A helical minibinder against elongation factor 1-beta

The target is elongation factor 1-beta from Methanomicrobiales, a nucleotide exchange factor in protein synthesis.

Target sequence: MGEVVVILKIMPESPDVDLEKLQADIRAKVSGIEDMKVEPIGFGLSAIKIAMITEDDEGAGDKIEGLFSQIPGIDRTEIESLNRLL

Starting binder: PTPLERERIEAIELVRTYSRLIRKLIRNRIAAGESGDNVKRPVVDSVINTMAQLGGISPMEQEIAREIVAEQYEEIKAQ

A model of the two together, with the target as the first chain:
């Protein structure tokens, strides 16, 4: 069993979501975050991009999605890449 | 500081935010019996790729990544 680095794209529910508060809520709830940036995606919307390290357990993707779903203001979480640390 | 000095300082700060990733990658490869450039090159590639995926990466940031990975490799090896 090893660790992975995951690149996540967090889609806010609407343009009205307070992205500074959302980022703070994410940092308070989620451990293992290496970096977090706001990415403009057009039409007044921004996504939050995250690099994090997590365990490469069966169902890690589902656990990540479940964890982020508990945070108010998130529409969905997309895993853009997953790379094993060996 | 001059604009170039500021760019370098910011690049160092950015690459250092990935220190946990860098150190884990180095430790894993050393534990697998690798050394020297067989550790450093793939670690640099992984870090650059990760940084590029989040927000793009400049030539300055790439060079700083090489420097910091080499520094961390020597530190870990000396432990």
């Amino acid at each position: 069993m090893g660790e992975v680095v995951v690149i996540l794209k967090i889609m806010p529910e609407s343009p009205d979501v307070d992205l500074e508060k959302l980022q703070a809520d994410i940092r308070a709830k989620v451990s293992g975050i290496e970096d977090m940036k706001v990415e403009p995606i057009g039409f007044g919307l921004s996504a939050i991009k995250i690099a994090m390290i997590t365990e490469d357990d069966e169902g890690a993707g589902d656990k990540i999605e479940g964890l982020f779903s508990q945070i108010p203001g998130i529409d969905r979480t997309e895993i853009e890449s997953l790379n094993r640390l060996l | 500081p001059t604009p170039l000095e500021r760019e370098r300082i910011e690049a160092i700060e950015l690459v250092r935010t990935y220190s946990r990733l860098i150190r884990k990658l180095i430790r894993n490869r050393i534990a697998a019996g690798e050394s020297g450039d067989n550790v450093k090159r793939p670690v640099v590639d992984s870090v650059i790729n990760t940084m590029a995926q989040l927000g793009g990466i400049s030539p300055m940031e790439q060079e700083i990544a090489r420097e910091i990975v080499a520094e961390q490799y020597e530190e870990i090896k000396a432990q």

The site lies mostly on the target's strands, where hydrophobic Val5, Ile7, Ala51 and Ile53 sit among charged Glu3, Glu34, Asp35, Lys37 and Lys49. Target Leu85 and Leu86 extend it into a loop. The 79-residue binder initially meets this surface with Tyr18, Arg20, Leu21, Lys24 and Asn28 from helix 1, and Gln53 and Leu54 from helix 2.

All structures and binding outcomes here are predicted rather than measured. Mutations are always in the binder, and each mutant is built from and compared with the current lead, the best design so far.

1. The predicted verdict on Asn28Gln + Leu54His is greatly reduced binding. In the lead, Asn28 hydrogen-bonds to the backbone of target Leu85, while Leu54 rests against target Ile7, Asp35, Ile50 and Ala51. The mutant cannot be placed reliably. Polar histidine may suit that largely hydrophobic patch poorly, but either mutation could be responsible.

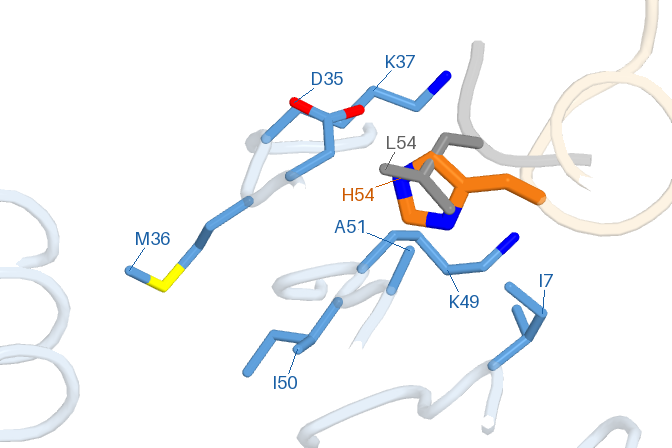
Leu54His near target Ile7, Asp35, Ile50 and Ala51, with the old side chain gray, the new one orange and target residues blue. Throughout, dashed lines are the polar contacts of just the one model drawn; a bond that most other predictions lack is treated as absent in the text.

2. With Arg20Asn + Asn28Arg, predicted affinity holds about steady. Position 20 trades its salt bridge with target Glu34 for hydrogen bonds to that residue's backbone and to target Asp35. Position 28 trades its hydrogen bond for a salt bridge with target Glu3. The binder shifts, moving Tyr18 onto target Ile7 and Ala51. Gains and losses seem to cancel, and the lead stays.

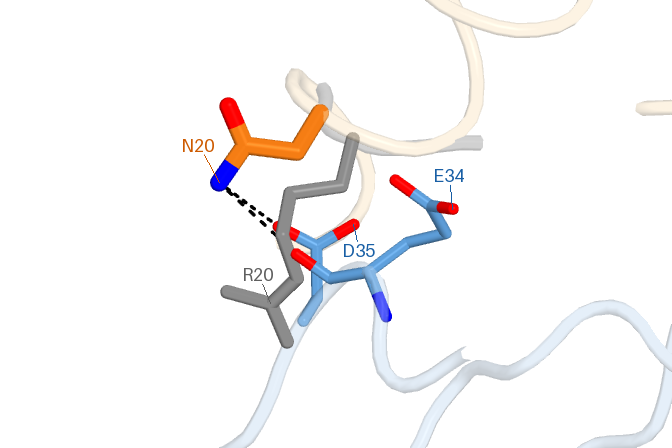
Arg20Asn beside target Glu34 and Asp35, with the old binder laid onto the new pose.

3. It seems that Gln53Arg + Leu54Pro, placed in the current lead, is very unfavorable to modelled binding. Gln53 normally touches target Ile7, hydrogen-bonds to target Ser81 and makes a backbone hydrogen bond with target Lys49. No dependable complex emerges. Proline could distort helix 2, although its effect cannot be separated from arginine's.

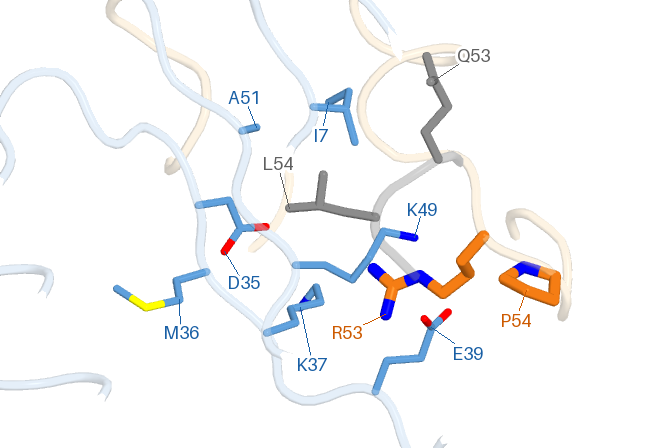
Gln53Arg + Leu54Pro laid onto the earlier pose, near target Ile7, Asp35, Lys49 and Ala51.

4. Mutant Gln53Ile is predicted to be strongly affinity-lowering. Isoleucine could offer target Ile7 a hydrophobic partner, but its side chain cannot hydrogen-bond to target Ser81. That loss may matter, though the mutant's placement is too uncertain to tell.

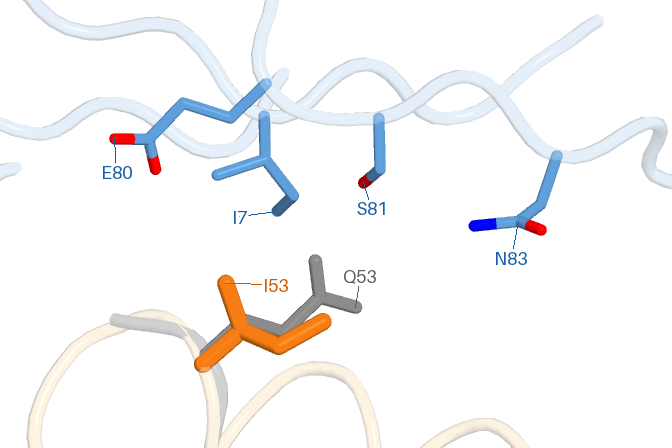
Gln53Ile laid onto the earlier pose, near target Ile7, Glu80, Ser81 and Asn83.

5. For Gln53Ser, the computed verdict is reduced binding. Again the complex is poorly defined. Serine is polar but short, which suggests that glutamine needs both its reach and its amide to engage target Ile7 and Ser81 together.

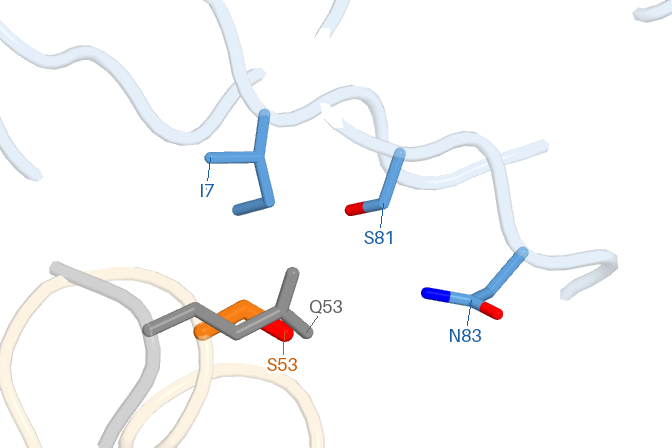
Gln53Ser near target Ile7, Ser81 and Asn83.

6. When Leu14Arg + Arg20Lys modifies helix 1, predicted affinity rises. Leu14 only grazes target Asp35 and Lys37, whereas Arg14 forms a salt bridge with the aspartate and lies against the lysine, despite their like charges. Lys20 gives up the bridge to target Glu34 and leans on target Ile53. The new charge pair plausibly drives the gain, though this mutant does not isolate it. Both mutations carry forward.

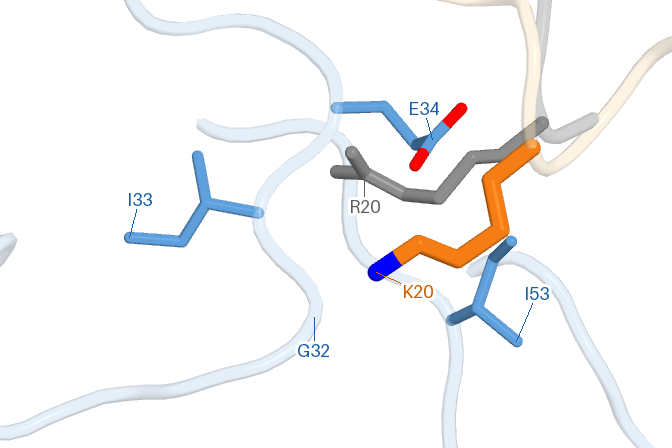
Arg20Lys near target Gly32, Ile33, Glu34 and Ile53.

7. In the current lead, Thr17Asn + Leu54Tyr appears highly unfavorable to predicted binding. Thr17, on helix 1, hydrogen-bonds to the backbone of target Glu34, and Leu54 is closely surrounded by the target's strands. Tyrosine may be too bulky there, but with two changes and no trustworthy structure, the cause stays open.

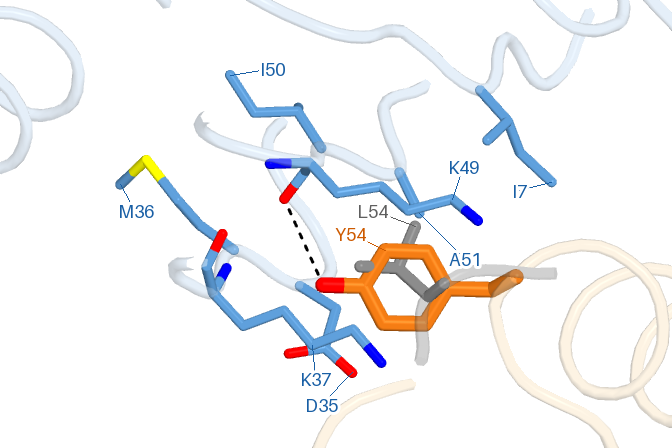
Leu54Tyr among target Ile7, Asp35, Lys37, Lys49 and Ala51.

8. Mutant Arg29Phe + Gln53Val is computed to lower affinity sharply. Arg29, on helix 1, has no lasting target contact, and the mutant finds no convincing placement. Valine lacks glutamine's length and amide, so the result fits the earlier losses at position 53, although phenylalanine may contribute.

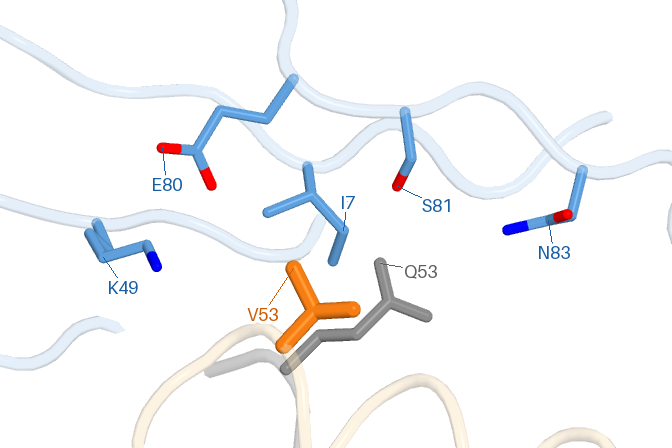
Gln53Val near target Ile7, Lys49 and Ser81.

9. The verdict on Leu21Phe is much weaker predicted binding. Leu21 sits against target Leu85 and makes a backbone hydrogen bond with target Glu34. The mutant's contacts are uncertain, but since phenylalanine is also hydrophobic, size or shape is the likely problem.

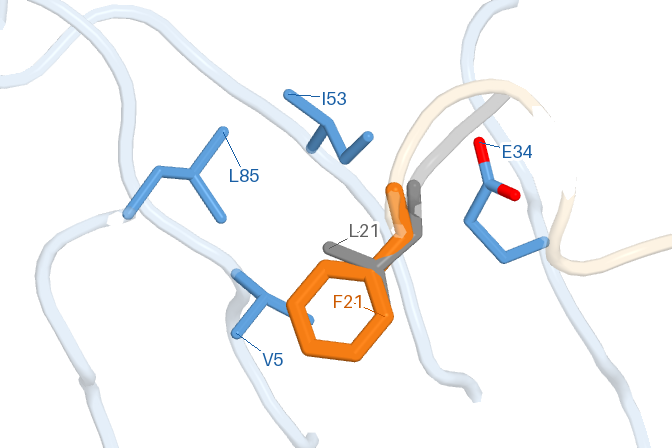
Leu21Phe among target Val5, Glu34, Ile53 and Leu85.

10. With Leu21Pro + Arg29Gln, expected affinity falls steeply. No reliable arrangement is found. Proline probably sacrifices leucine's contact with target Leu85 and disturbs helix 1, though an indirect effect of replacing Arg29 cannot be excluded.

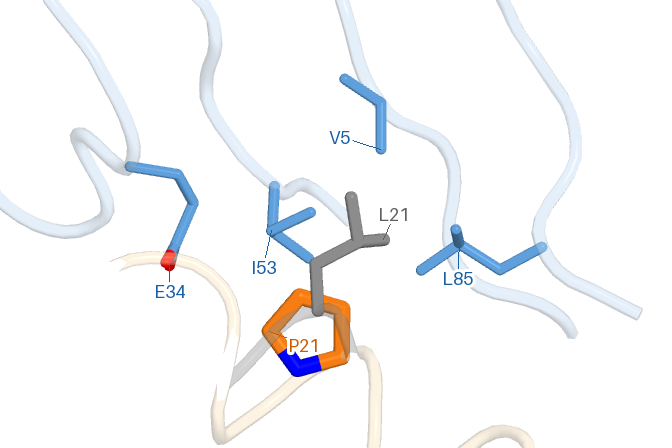
Leu21Pro among target Val5, Glu34, Ile53 and Leu85.

11. Placed in the current lead, Leu54Val seems favorable to modelled binding. Valine keeps the contacts with target Asp35, Lys37, Lys49 and Ala51 while releasing target Ile7, Met36 and Ile50. Meanwhile, Leu21 gains contact with target Ile53. The smaller aliphatic side chain may let the helices settle more comfortably. This mutant becomes the lead.

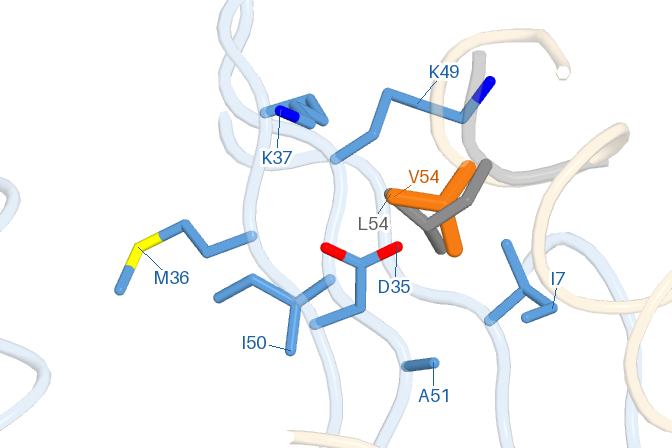
Leu54Val among target Ile7, Asp35, Lys37, Lys49 and Ala51.

12. Mutant Lys20His + Lys24Phe is predicted to be affinity-lowering. Position 20 makes only marginal contact before and after. Lys24 lies along target Glu3, Ile53 and Leu85, forming a salt bridge with the glutamate, whereas Phe24 meets target Leu85 and Leu86. Leu21 also reaches target Val5, but the new hydrophobic contacts apparently cannot repay the lost charge pair.

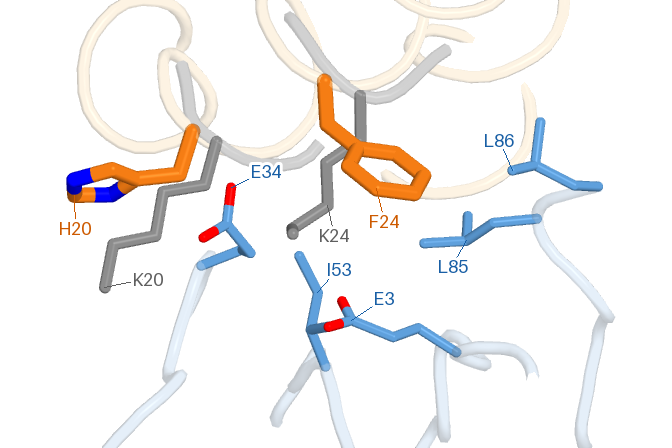
Lys20His + Lys24Phe near target Glu3, Glu34, Ile53, Leu85 and Leu86.

13. For Thr17Ile + Lys20Leu, the computed verdict is far weaker binding. Leu20 rests on target Ile53, but Ile17 loses threonine's hydrogen bond to the backbone of target Glu34, and Asn28 parts from target Leu86. Extra bulk at position 17 may unsettle helix 1, though neither mutation is tested alone.

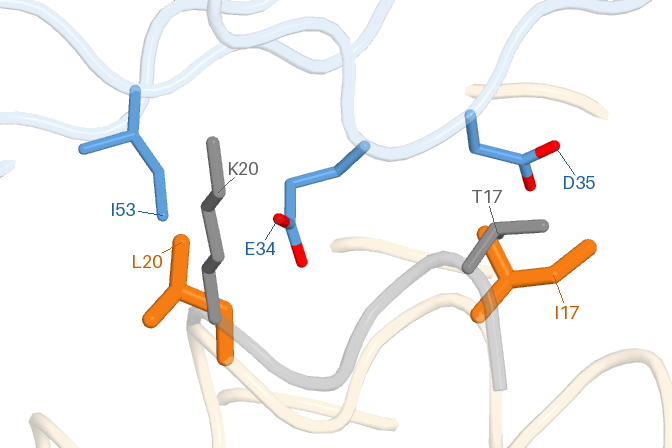
Thr17Ile + Lys20Leu near target Glu34, Asp35 and Ile53.

14. When the binder takes Arg14Ile + Leu21Phe, its predicted affinity drops greatly. The complex is ill defined. Isoleucine cannot keep the salt bridge with target Asp35, but Leu21Phe is already very damaging alone, so this says little about position 14.

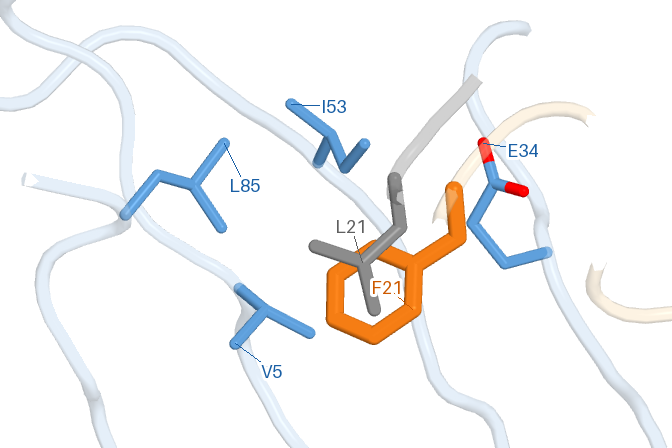
Leu21Phe beside target Val5, Glu34, Ile53 and Leu85.

15. It seems that Thr17Gly + Ile57Ala is highly favorable to predicted binding. Gly17 loses threonine's hydrogen bond and merely brushes target Ile33 and Glu34, while loop position 57 has no stable target contact in either form. Arg14 adds packing against target Asp35, and Lys24 leaves target Ile53. These contacts do not explain so large a gain, though glycine might allow a closer approach. Both mutations join the lead.

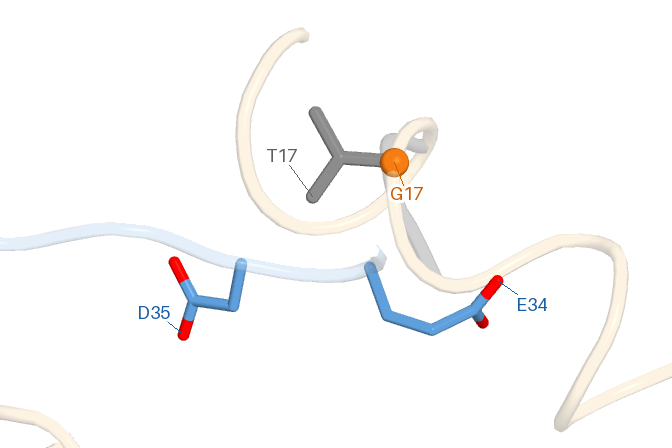
Thr17Gly beside target Glu34 and Asp35.

16. Mutant Met51Glu is modelled as strongly affinity-lowering. Met51, on helix 2, lies just within reach of target Asp35. Glutamate would bring two negative charges together, so repulsion is a reasonable inference, although there is no dependable structure to confirm it.

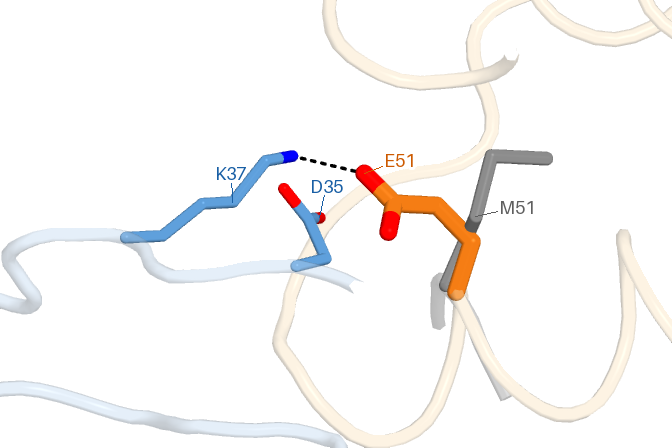
Met51Glu near target Asp35 and Lys37.

17. The predicted verdict on Arg14Lys + Tyr18Arg is greatly reduced binding. Both original residues engage target Asp35, Arg14 by a salt bridge and Tyr18 by a hydrogen bond, and the tyrosine also lies against target Glu34. The mutant has no clear binding position, suggesting that positive charge alone does not satisfy this acidic patch.

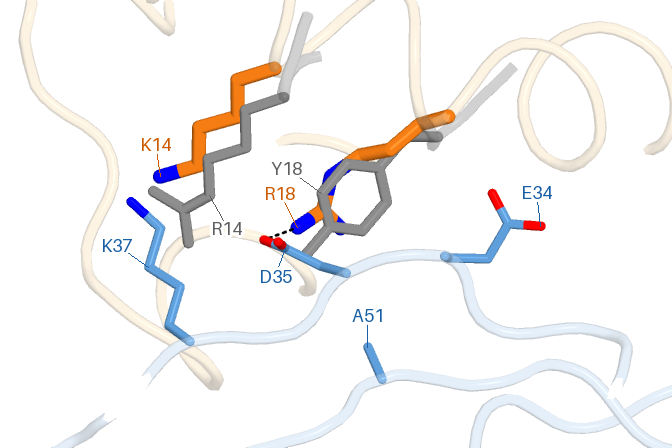
Arg14Lys + Tyr18Arg near target Glu34, Asp35, Lys37 and Ala51.

18. With Arg14Lys + Gly55Asp, computed affinity falls sharply. Lys14 keeps its charge but loses the salt bridge, scarcely reaching target Asp35. In the binder's loop, Asp55 contacts target Lys37 more fully than glycine does, but puts a negative charge near target Asp35. Both changes may hurt.

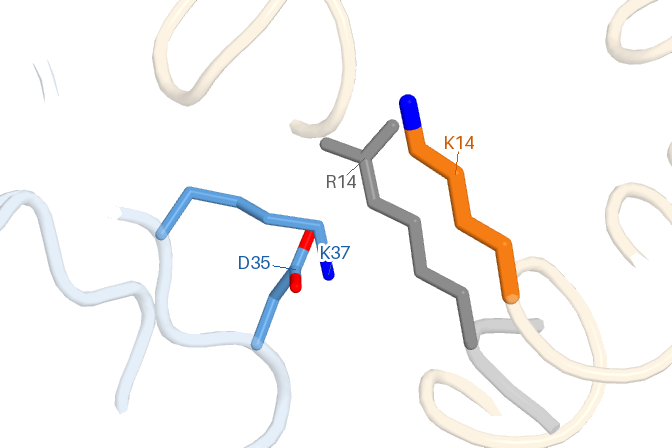
Arg14Lys beside target Asp35 and Lys37.

19. In the current lead, Arg14Val appears unfavorable to predicted binding. Valine only skims target Asp35 and Lys37, losing arginine's packing and salt bridge. This single mutation supports the inference that those contacts outweigh any repulsion from target Lys37.

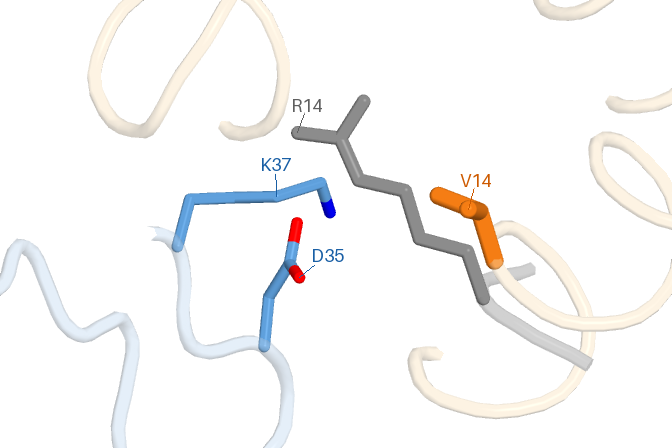
Arg14Val beside target Asp35 and Lys37.

The best design overall is mutant 15, which carries Leu14Arg + Thr17Gly + Arg20Lys + Leu54Val + Ile57Ala. It is predicted to bind far better than the start, with a confidently modelled interface.

Final binder: PTPLERERIEAIERVRGYSKLIRKLIRNRIAAGESGDNVKRPVVDSVINTMAQVGGASPMEQEIAREIVAEQYEEIKAQ

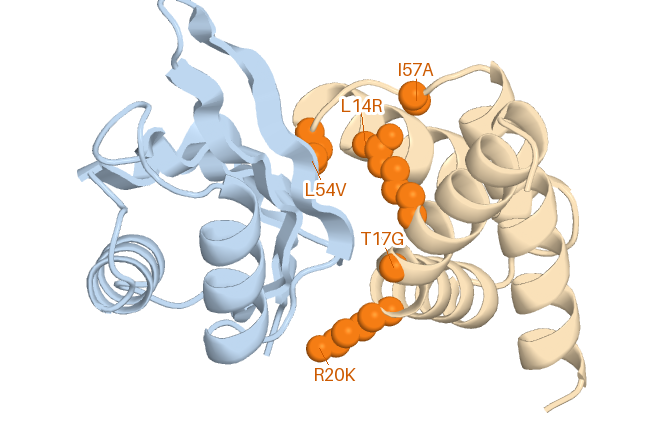
The final complex, with the target pale blue, the binder pale orange and side chains that differ from the start as orange spheres.

On binder helix 1, the predictions favor arginine at 14 and tyrosine at 18 to engage target Asp35, leucine at 21 against target Val5 and Leu85, and lysine at 24 to pair with target Glu3. Lys20 and Asn28 complete this face, at positions that seem to tolerate some polar alternatives. On helix 2, they favor glutamine at 53, spanning target Ile7 and Ser81, and compact valine at 54 against target Ala51. Glycine at 17 and alanine at 57 are favored as a pair, with their separate contributions unknown.

The predictions disfavor phenylalanine at binder position 21, short or hydrophobic replacements at 53, valine at 14, and negative charge near target Asp35. Evidence from paired mutations also argues, less firmly, against rings at 24 or 54 and proline within either helix. Overall, they favor aliphatic side chains of fitting size, flanked by polar groups long enough to reach their partners.